Designing a minibinder for an ABM domain-containing protein from Bacillaceae

The edge of a beta strand poses a mixed chemical problem. Its backbone offers hydrogen bonds in a fixed geometry, while its side chains need partners of their own. On our target, an ABM domain-containing protein from Bacillaceae, those side chains include greasy methionine and isoleucine close to positively charged lysines and arginines.

The target sequence is: MIQMIVQYEVKQNLLSQYHETIDIISSMLPDFEADMFSCSQSEERNIFIESFYVPTEAHYHALKKMRLSRNHSVFGILEDFVPGGLERIGFMAIKQKR

The starting minibinder, of 84 residues, is: DIEDKEEVFEEYREEFEEIYEKLEKNFGDAAIRMIKLALKIIAEIKRENPGEDVEVELYFDDEYDGKYRSIVITVKFENKEKNQ

Predicted complex (target, then binder):
């Protein structure tokens, strides 16, 4: 079980449209076996942080690759929302071992 | 809590400084946001597990084709009662 974190800035003039986009993203993530999705706004008003859990490193890498695909019908939408495009999206993997 | 984040940073200062250098080259000022988030997450894990010895491994994962720039945090838990 790996916690996947996705952090990015959203252009201020697109913040209202972003809420619709993130709702669509959240509804599609279960198709990638992601669970416990949440999205929060950081201390900076335009910075958003997604959090969800995936079963394996292969799921994490596949999702990261898909999140960077500007041709993807849903994830590619963020190319226009993020200053500097999808390449400015930050990723974090958290692995907890007991 | 700001004190918890400062303690985490001091404990892993060399790791965070190396990660920041690599992230800054690719993300600029966004690198600071990633580091601050990592600090918050580690501090929260430590606070939520007070009876456990928490060891953290941090590294910057960009080895595959240079497109995937991420921080990887591996947290290992040891029960302090077993080790003490």
């Amino acid at each position: 079980m790996i916690q996947m974190i996705v952090q990015y800035e959203v252009k201020q003039n697109l913040l209202s449209q972003y809420h619709e986009t993130i709702d669509i993203i959240s509804s599609m993530l279960p198709d990638f076996e992601a669970d416990m999705f949440s999205c929060s706004q950081s201390e900076e008003r335009n910075i958003f942080i997604e959090s969800f859990y995936v079963p394996t490193e292969a799921h994490y890498h596949a999702l990261k690759k898909m999140r960077l695909s500007r041709n993807h019908s849903v994830f590619g939408i963020l190319e226009d929302f993020v200053p500097g495009g999808l390449e400015r999206i930050g990723f974090m993997a958290i692995k907890q071992k007991r | 809590d700001i004190e918890d984040k400062e303690e985490v940073f001091e404990e892993y200062r060399e790791e965070f400084e190396e990660i920041y250098e690599k992230l800054e080259k690719n993300f600029g000022d966004a690198a600071i946001r990633m580091i601050k988030l990592a600090l918050k997450i580690i501090a929260e894990i430590k606070r939520e597990n007070p009876g456990e010895d928490v060891e953290v491994e941090l590294y910057f994962d960009d080895e595959y084709d240079g497109k995937y720039r991420s921080i990887v945090i591996t947290v290992k838990f040891e029960n302090k009662e077993k080790n003490q």

Every structure and binding outcome discussed here is computed, not measured.

At the start, the binder's second strand pairs with the target's edge, from Phe91 to Lys97, through the backbones of binder Ile71, Ile73, Val75 and Phe77. The binder's second helix lays Met34, Leu37, Ala38 and Ile41 over the patch around target Met92 and Ile94. Each mutant is made from the best design so far, called the working design, and compared with it.

For the D29E+I71Q mutant, predicted binding deteriorates sharply. Binder position 29 loses its salt bridge to target Arg88, and Gln71 does not keep the backbone pairing that isoleucine makes with target Phe91 and Ala93. The binder shifts, bringing Glu55 of its first strand against target Lys97. Either mutation could be responsible.

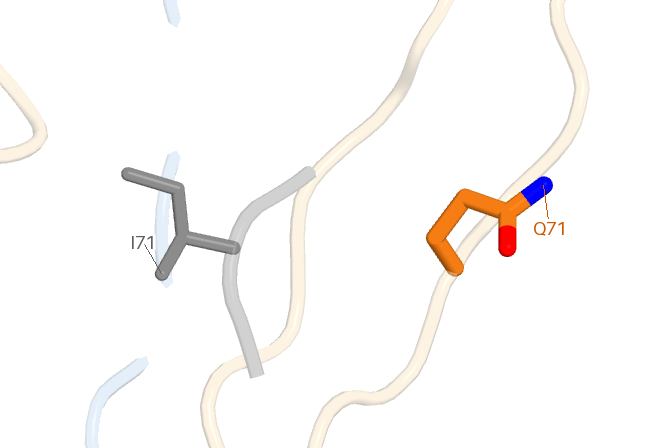
I71Q, with the old binder overlaid on the new pose, the old side chain gray and the new one orange; target residues, blue in other close-ups, are too distant to appear. These views use one predicted model apiece and draw its polar contacts as dashes; the text follows the consensus of the predictions, so the two can differ.

The predicted outcome of F27Y+Y59Q is essentially no change. In the binder's first helix, Phe27 rests against target Arg88, Ile89 and Gly90. Tyrosine keeps the backbone hydrogen bond to Arg88 and trades the packing for a hydrogen bond to the Ile89 backbone. Position 59, in the binder's first strand, gives up only a glancing contact with target Lys95.

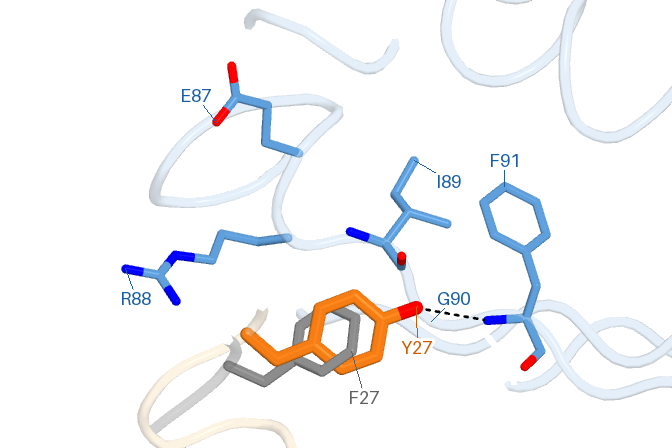
F27Y beside target residues Glu87 through Phe91.

When it comes to F27Q+V75D, modelled binding gets worse. Binder Gln27 only grazes the target stretch that the aromatic ring covers, and position 75 loses its backbone pairing with target Lys95 and Lys97 as the binder moves. Aspartate is a poor strand former, which may contribute.

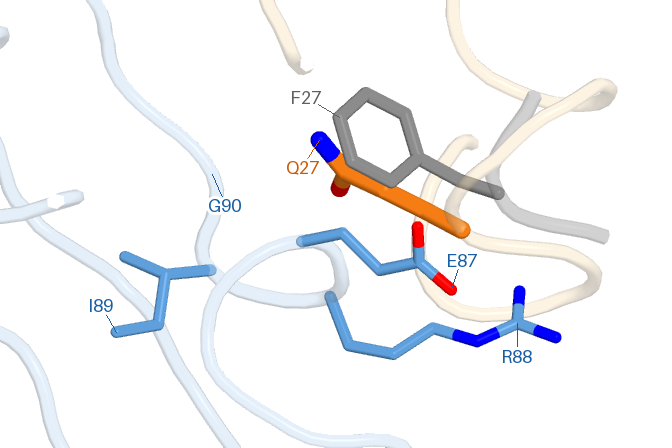
F27Q beside target Glu87, Arg88, Ile89 and Gly90.

The computed effect of F27W+V72W on binding is a large reduction. Binder Trp27 retains only the contact with target Gly90, while position 72 leaves target Lys95 for target Glu57. The binder is displaced, and its Ser70 loses hydrogen bonds to target Tyr60 and Lys64. The bulky indoles may be hard to fit into the original arrangement.

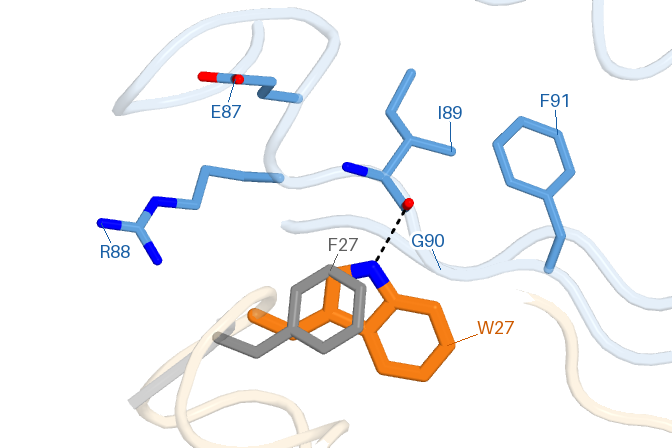
F27W beside target residues Glu87 through Phe91.

All told, the M34F+I41D mutant is predicted to bind much more weakly. In the working design, Met34 nestles against target Gln7, Gly90, Phe91 and Met92, and Ile41 touches target Ile94. The mutant cannot be placed reliably, so its contacts are unknown. A rigid ring replacing a flexible chain, or a charge on a greasy patch, could each be disruptive.

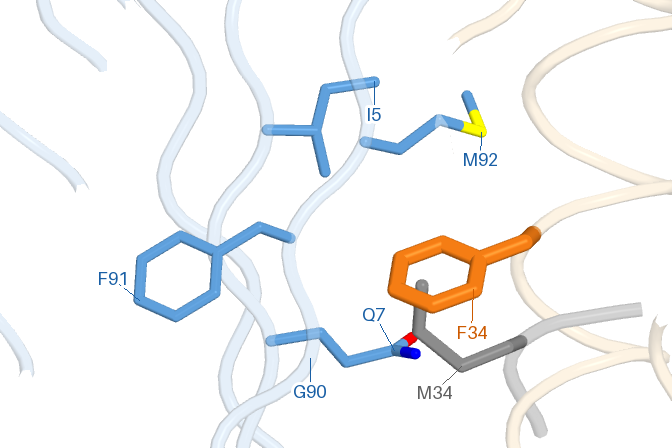
M34F with target Ile5, Gln7, Gly90, Phe91 and Met92.

With Y68D+I71V in place, the target is expected to be engaged less well. Tyr68, in the binder's second strand, lies against target Lys64, Lys65 and Leu68; aspartate instead forms a salt bridge with Lys64 and a hydrogen bond with target His61. However, the binder moves and position 71 loses its strand pairing. An attractive new contact does not guarantee a better interface.

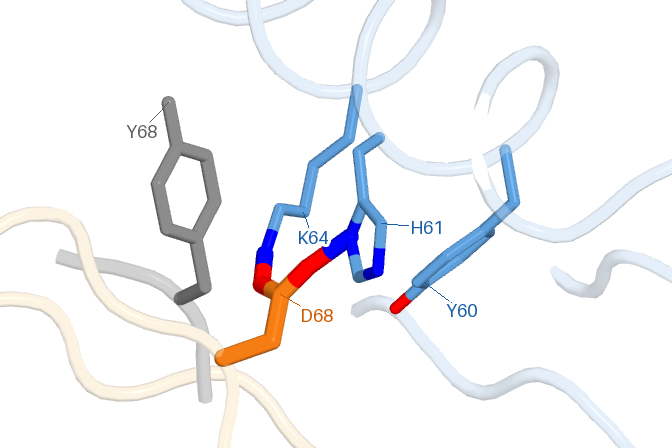
Y68D with target Tyr60, His61 and Lys64, the old binder overlaid on the new pose.

For the F27E+T74W mutant, predicted binding persists about unchanged. Binder Glu27 forms a salt bridge with target Arg88, perhaps compensating for the ring's broader packing. On the binder's second strand, position 74 exchanges contact with target Lys97 for Lys95.

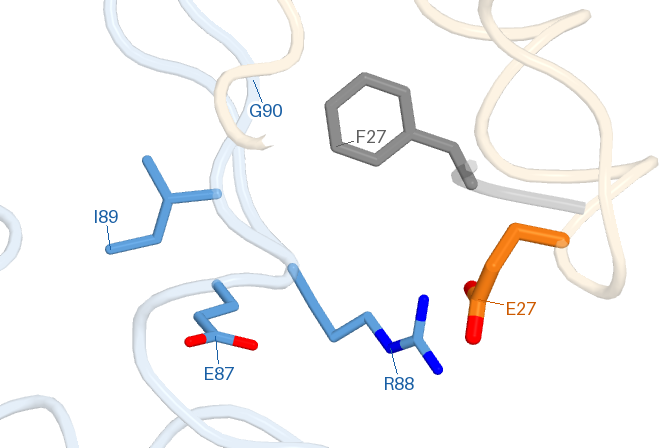
F27E beside target Glu87, Arg88, Ile89 and Gly90.

The modelled outcome of N49R+I73E is no appreciable change. Binder loop residue 49 moves its hydrogen bond from target Arg98 to Gln96, leaving a positive charge near Arg98. Binder position 73 loses both its strand pairing and its packing against target Met92 and Ile94. The binder resettles with its Glu55 paired to target Lys97, which may offset these losses.

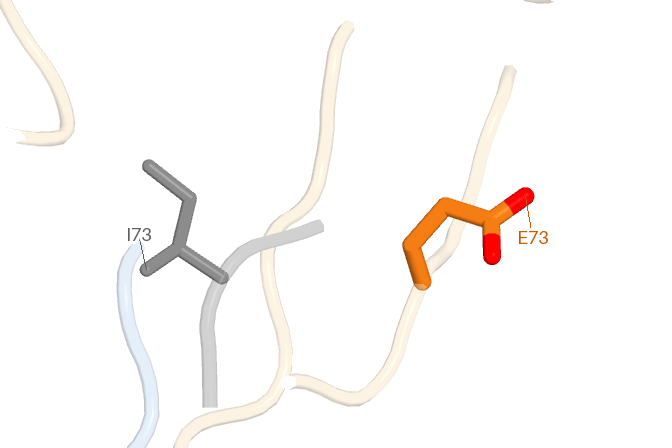
I73E, the old binder overlaid on the new pose, with no target residue near enough to draw.

When it comes to N49E+V75T, predicted binding stays about where it was. Binder position 49 lets go of target Arg98, while Thr75 preserves the pairing with target Lys95 and Lys97. Threonine is beta-branched like valine, and such residues generally suit strands. The starting sequence remains the working design.

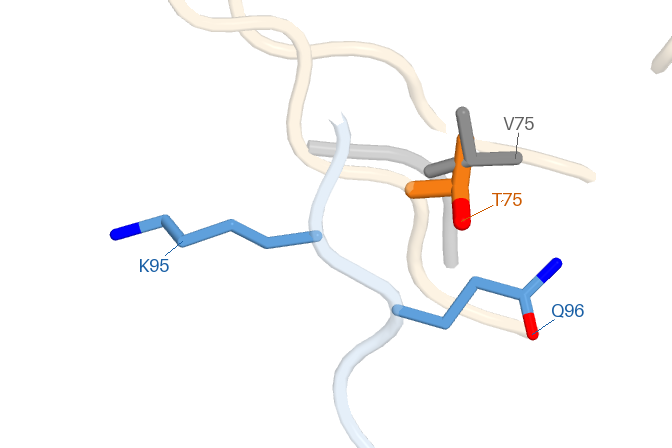
V75T beside target Lys95 and Gln96.

The expected effect of R33H+I45Q on binding is a steep reduction. Both positions lie in the binder's second helix, where Arg33 leans on target Ile47 and Ile45 just brushes target Ile94 and Gln96. No dependable pose emerges for the mutant, and those modest contacts do not explain so large a loss.

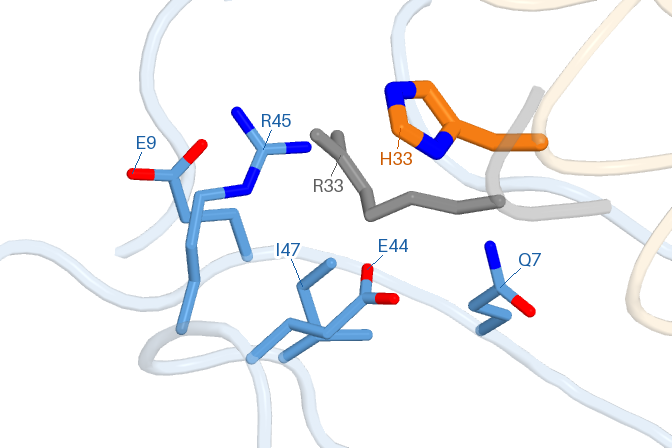
R33H with target Gln7, Glu9, Glu44, Arg45 and Ile47.

All told, the V54I+Y59I mutant is predicted to bind more strongly. Both positions belong to the binder's first strand. Neither isoleucine holds a lasting contact with the target, and the old residues offer only Tyr59's faint touch on target Lys95. The contacts do not explain the gain, though better packing within the binder is possible. Both mutations enter the working design.

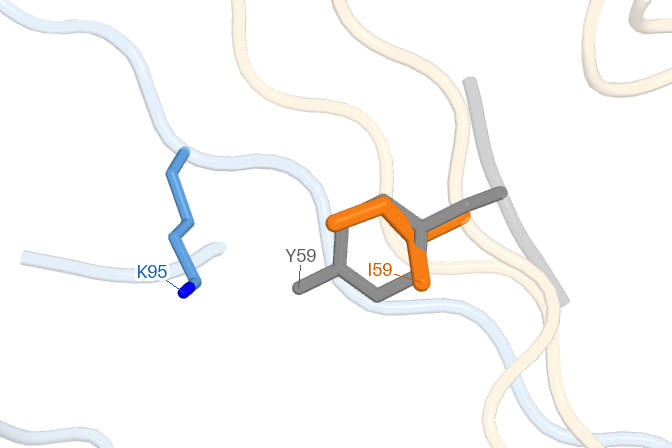
Y59I near target Lys95.

With E52R+S70Q in place, modelled engagement is worse than for the new working design. Binder Gln70 keeps serine's hydrogen bonds to target Tyr60 and Lys64 and adds packing against them. In the binder's loop, Arg52 replaces a salt bridge to target Arg98 with a like charge. That reversal seems the likelier cause, although it is not tested alone.

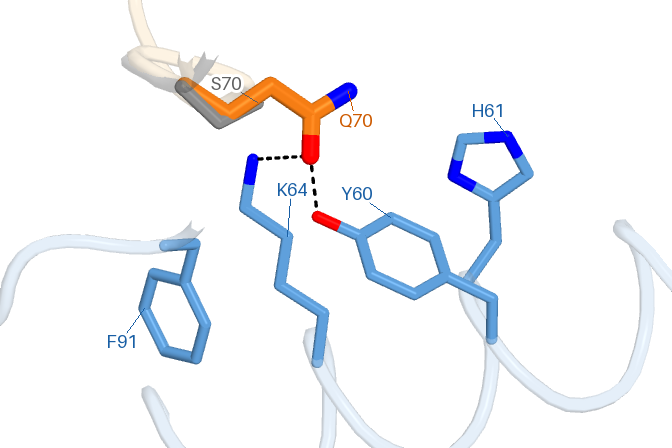
S70Q with target Tyr60, His61, Lys64 and Phe91.

For the D29W+I73W mutant, computed binding deteriorates greatly. Binder Asp29 has no stable target contact in this working design, and tryptophan merely skims target Arg88. Binder position 73 loses its packing and backbone pairing as the pose changes. The neutral mutant containing I73E loses these too, so their absence alone cannot explain the result.

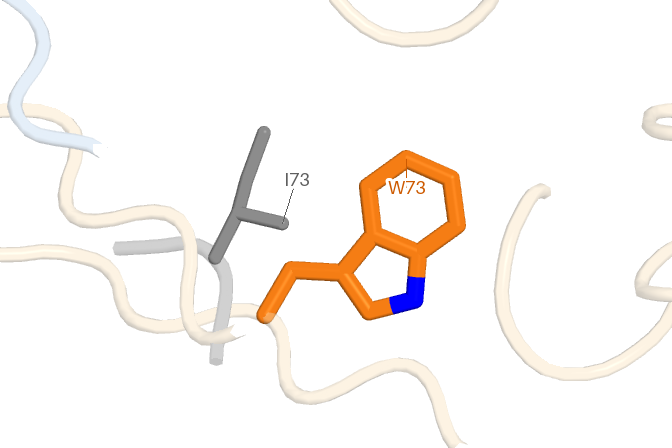
I73W, the old binder overlaid on the new pose, with no target residue close enough to show.

The predicted outcome of I41M+V72L is no real change. Binder Met41 still touches target Ile94, though it drops isoleucine's contact with target Ile5, and binder Leu72 meets target Ala93 as valine does. Keeping both positions hydrophobic appears to be tolerated, but neither mutation is retained.

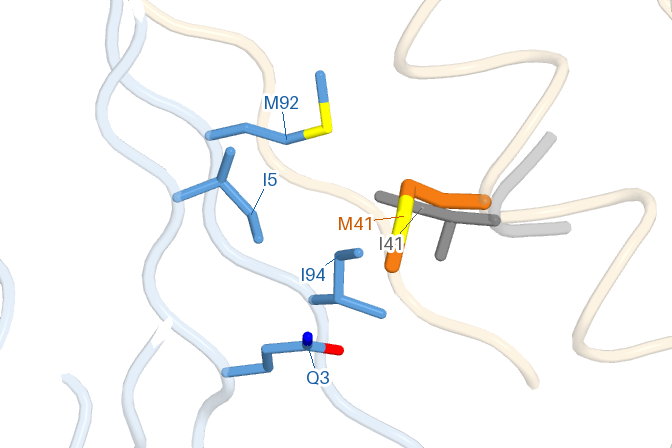
I41M with target Gln3, Ile5, Met92 and Ile94.

When it comes to V75A+F77Y, modelled binding gets much worse. The end of the binder's second strand loses its backbone bonds to target Lys95 and Lys97, along with the ring's packing against target Gln96 and Arg98. No replacement pairing appears, which plausibly leaves this end of the interface unfastened.

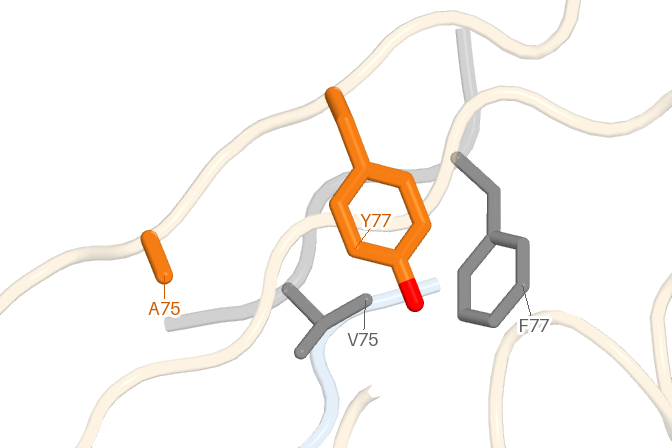
V75A and F77Y, the old binder overlaid on the new pose, with no target residue near enough to draw.

The computed effect of A38V+E63M on binding is a reduction. Binder Val38 contacts target Met92, as alanine does. In the binder's first strand, Met63 forfeits glutamate's hydrogen bond to target His61 and salt bridge with target Lys64. The cost may come from those polar contacts, from extra bulk at position 38, or from both.

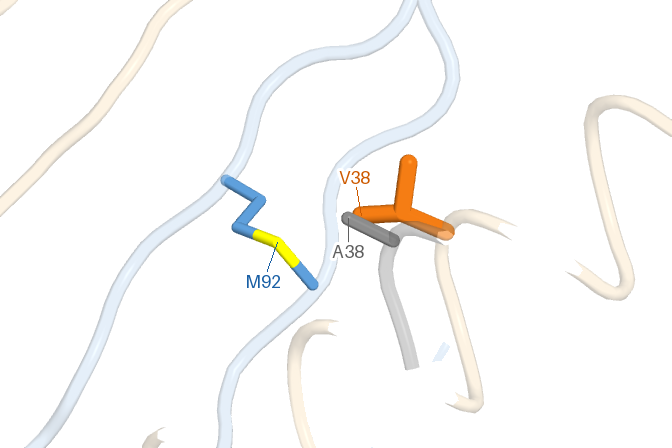
A38V beside target Met92.

All told, the R33Y+I71S mutant is predicted to bind more strongly. Binder Arg33 contacts target Ile47 and forms a salt bridge with target Glu44; tyrosine instead spreads across target Ser42, Arg45 and Ile47. Binder position 71 gives up its pairing with target Phe91 and Ala93 and its packing against Met92. The binder repositions so that its first strand now pairs with the target's edge, while its Asn26 and Ala30 gain hydrogen bonds to target Arg88 and Gln7, respectively. Earlier mutants at position 71 also move yet fare worse, so movement alone is no explanation, and neither mutation can take sole credit. Both join the working design.

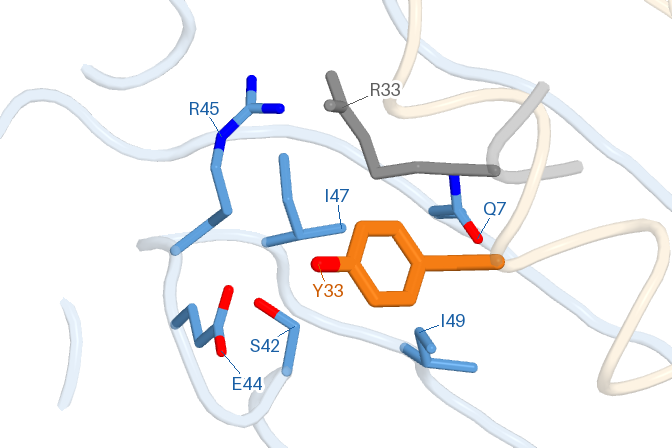
R33Y with target Gln7, Ser42, Glu44, Arg45, Ile47 and Ile49.

With L58V+D61P in place, the target is expected to be engaged less well. Both positions sit on the binder's newly paired strand, and Val58 keeps leucine's contact with target Ile94. Binder Asp61 provides a hydrogen bond to target Tyr60, a salt bridge to Lys64 and backbone pairing with Phe91, whereas proline scarcely reaches Phe91. Proline has neither a charge nor a backbone amide hydrogen, a likely reason for the loss.

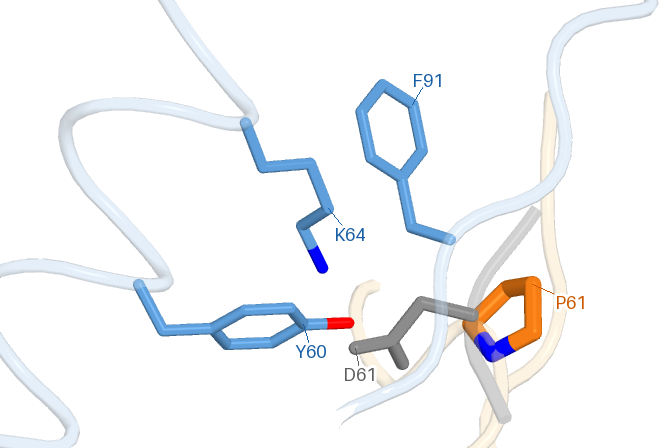
D61P with target Tyr60, Lys64 and Phe91.

For the I59F+D65E mutant, predicted binding deteriorates sharply. Binder Phe59 keeps isoleucine's backbone pairing and packing with target Ala93, and binder loop position 65 makes no persistent contact in either form. Binder Ala30 loses its hydrogen bond to target Gln7, but other contacts form, so the size of the drop remains unexplained.

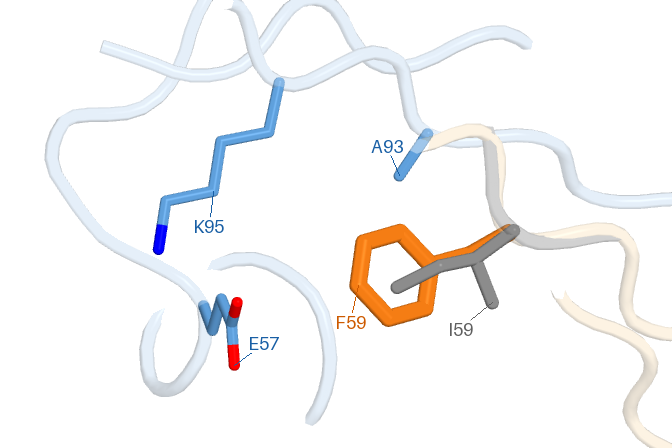
I59F with target Glu57, Ala93 and Lys95.

The best design overall therefore carries R33Y+V54I+Y59I+I71S. It is predicted to bind far better than the starting design, and its interface is modelled with confidence.

Its sequence is: DIEDKEEVFEEYREEFEEIYEKLEKNFGDAAIYMIKLALKIIAEIKRENPGEDIEVELIFDDEYDGKYRSSVITVKFENKEKNQ

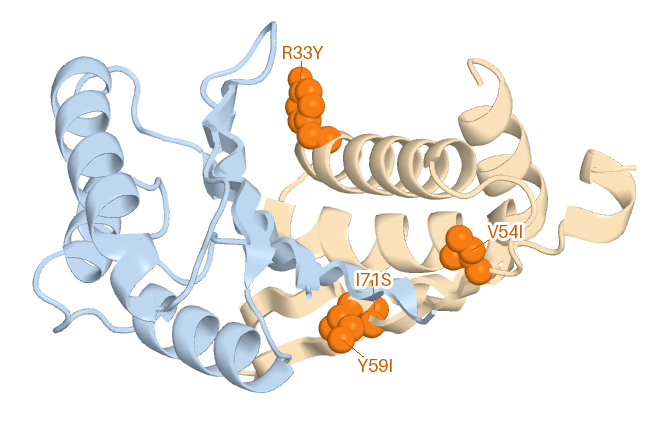
The whole final complex, with the target pale blue, the binder pale orange and the side chains that differ from the start as orange spheres.

The predictions favor a binder that pairs a strand along the target's edge from Phe91 to Lys97. In the best design, the backbones of binder Glu55, Glu57, Ile59 and Asp61 do this job. Hydrophobic side chains cover the patch around target Ile5, Met92 and Ile94: binder Met34, Leu37, Ala38 and Ile41 from the helix, and Leu58 and Phe60 from the strand. Isoleucines at binder positions 54 and 59 are favored as a pair, as are an aromatic Tyr33 and a small Ser71.

Around that core, the predictions favor acidic partners for the target's positive charges, with binder Asp29 facing target Arg45, Glu52 facing Arg98, and Asp61 facing Lys64. Binder Phe27 covers target Arg88 through Gly90, although tyrosine and glutamate appear tolerated in the starting arrangement.

The cautions are inferences from paired mutations. The predictions argue against proline in the pairing strand, a charge at binder position 41, a positive residue at 52, and phenylalanine in place of Met34 or Ile59. Because the binder can change which strand it presents, each of these preferences is best applied to the pose in which it arises.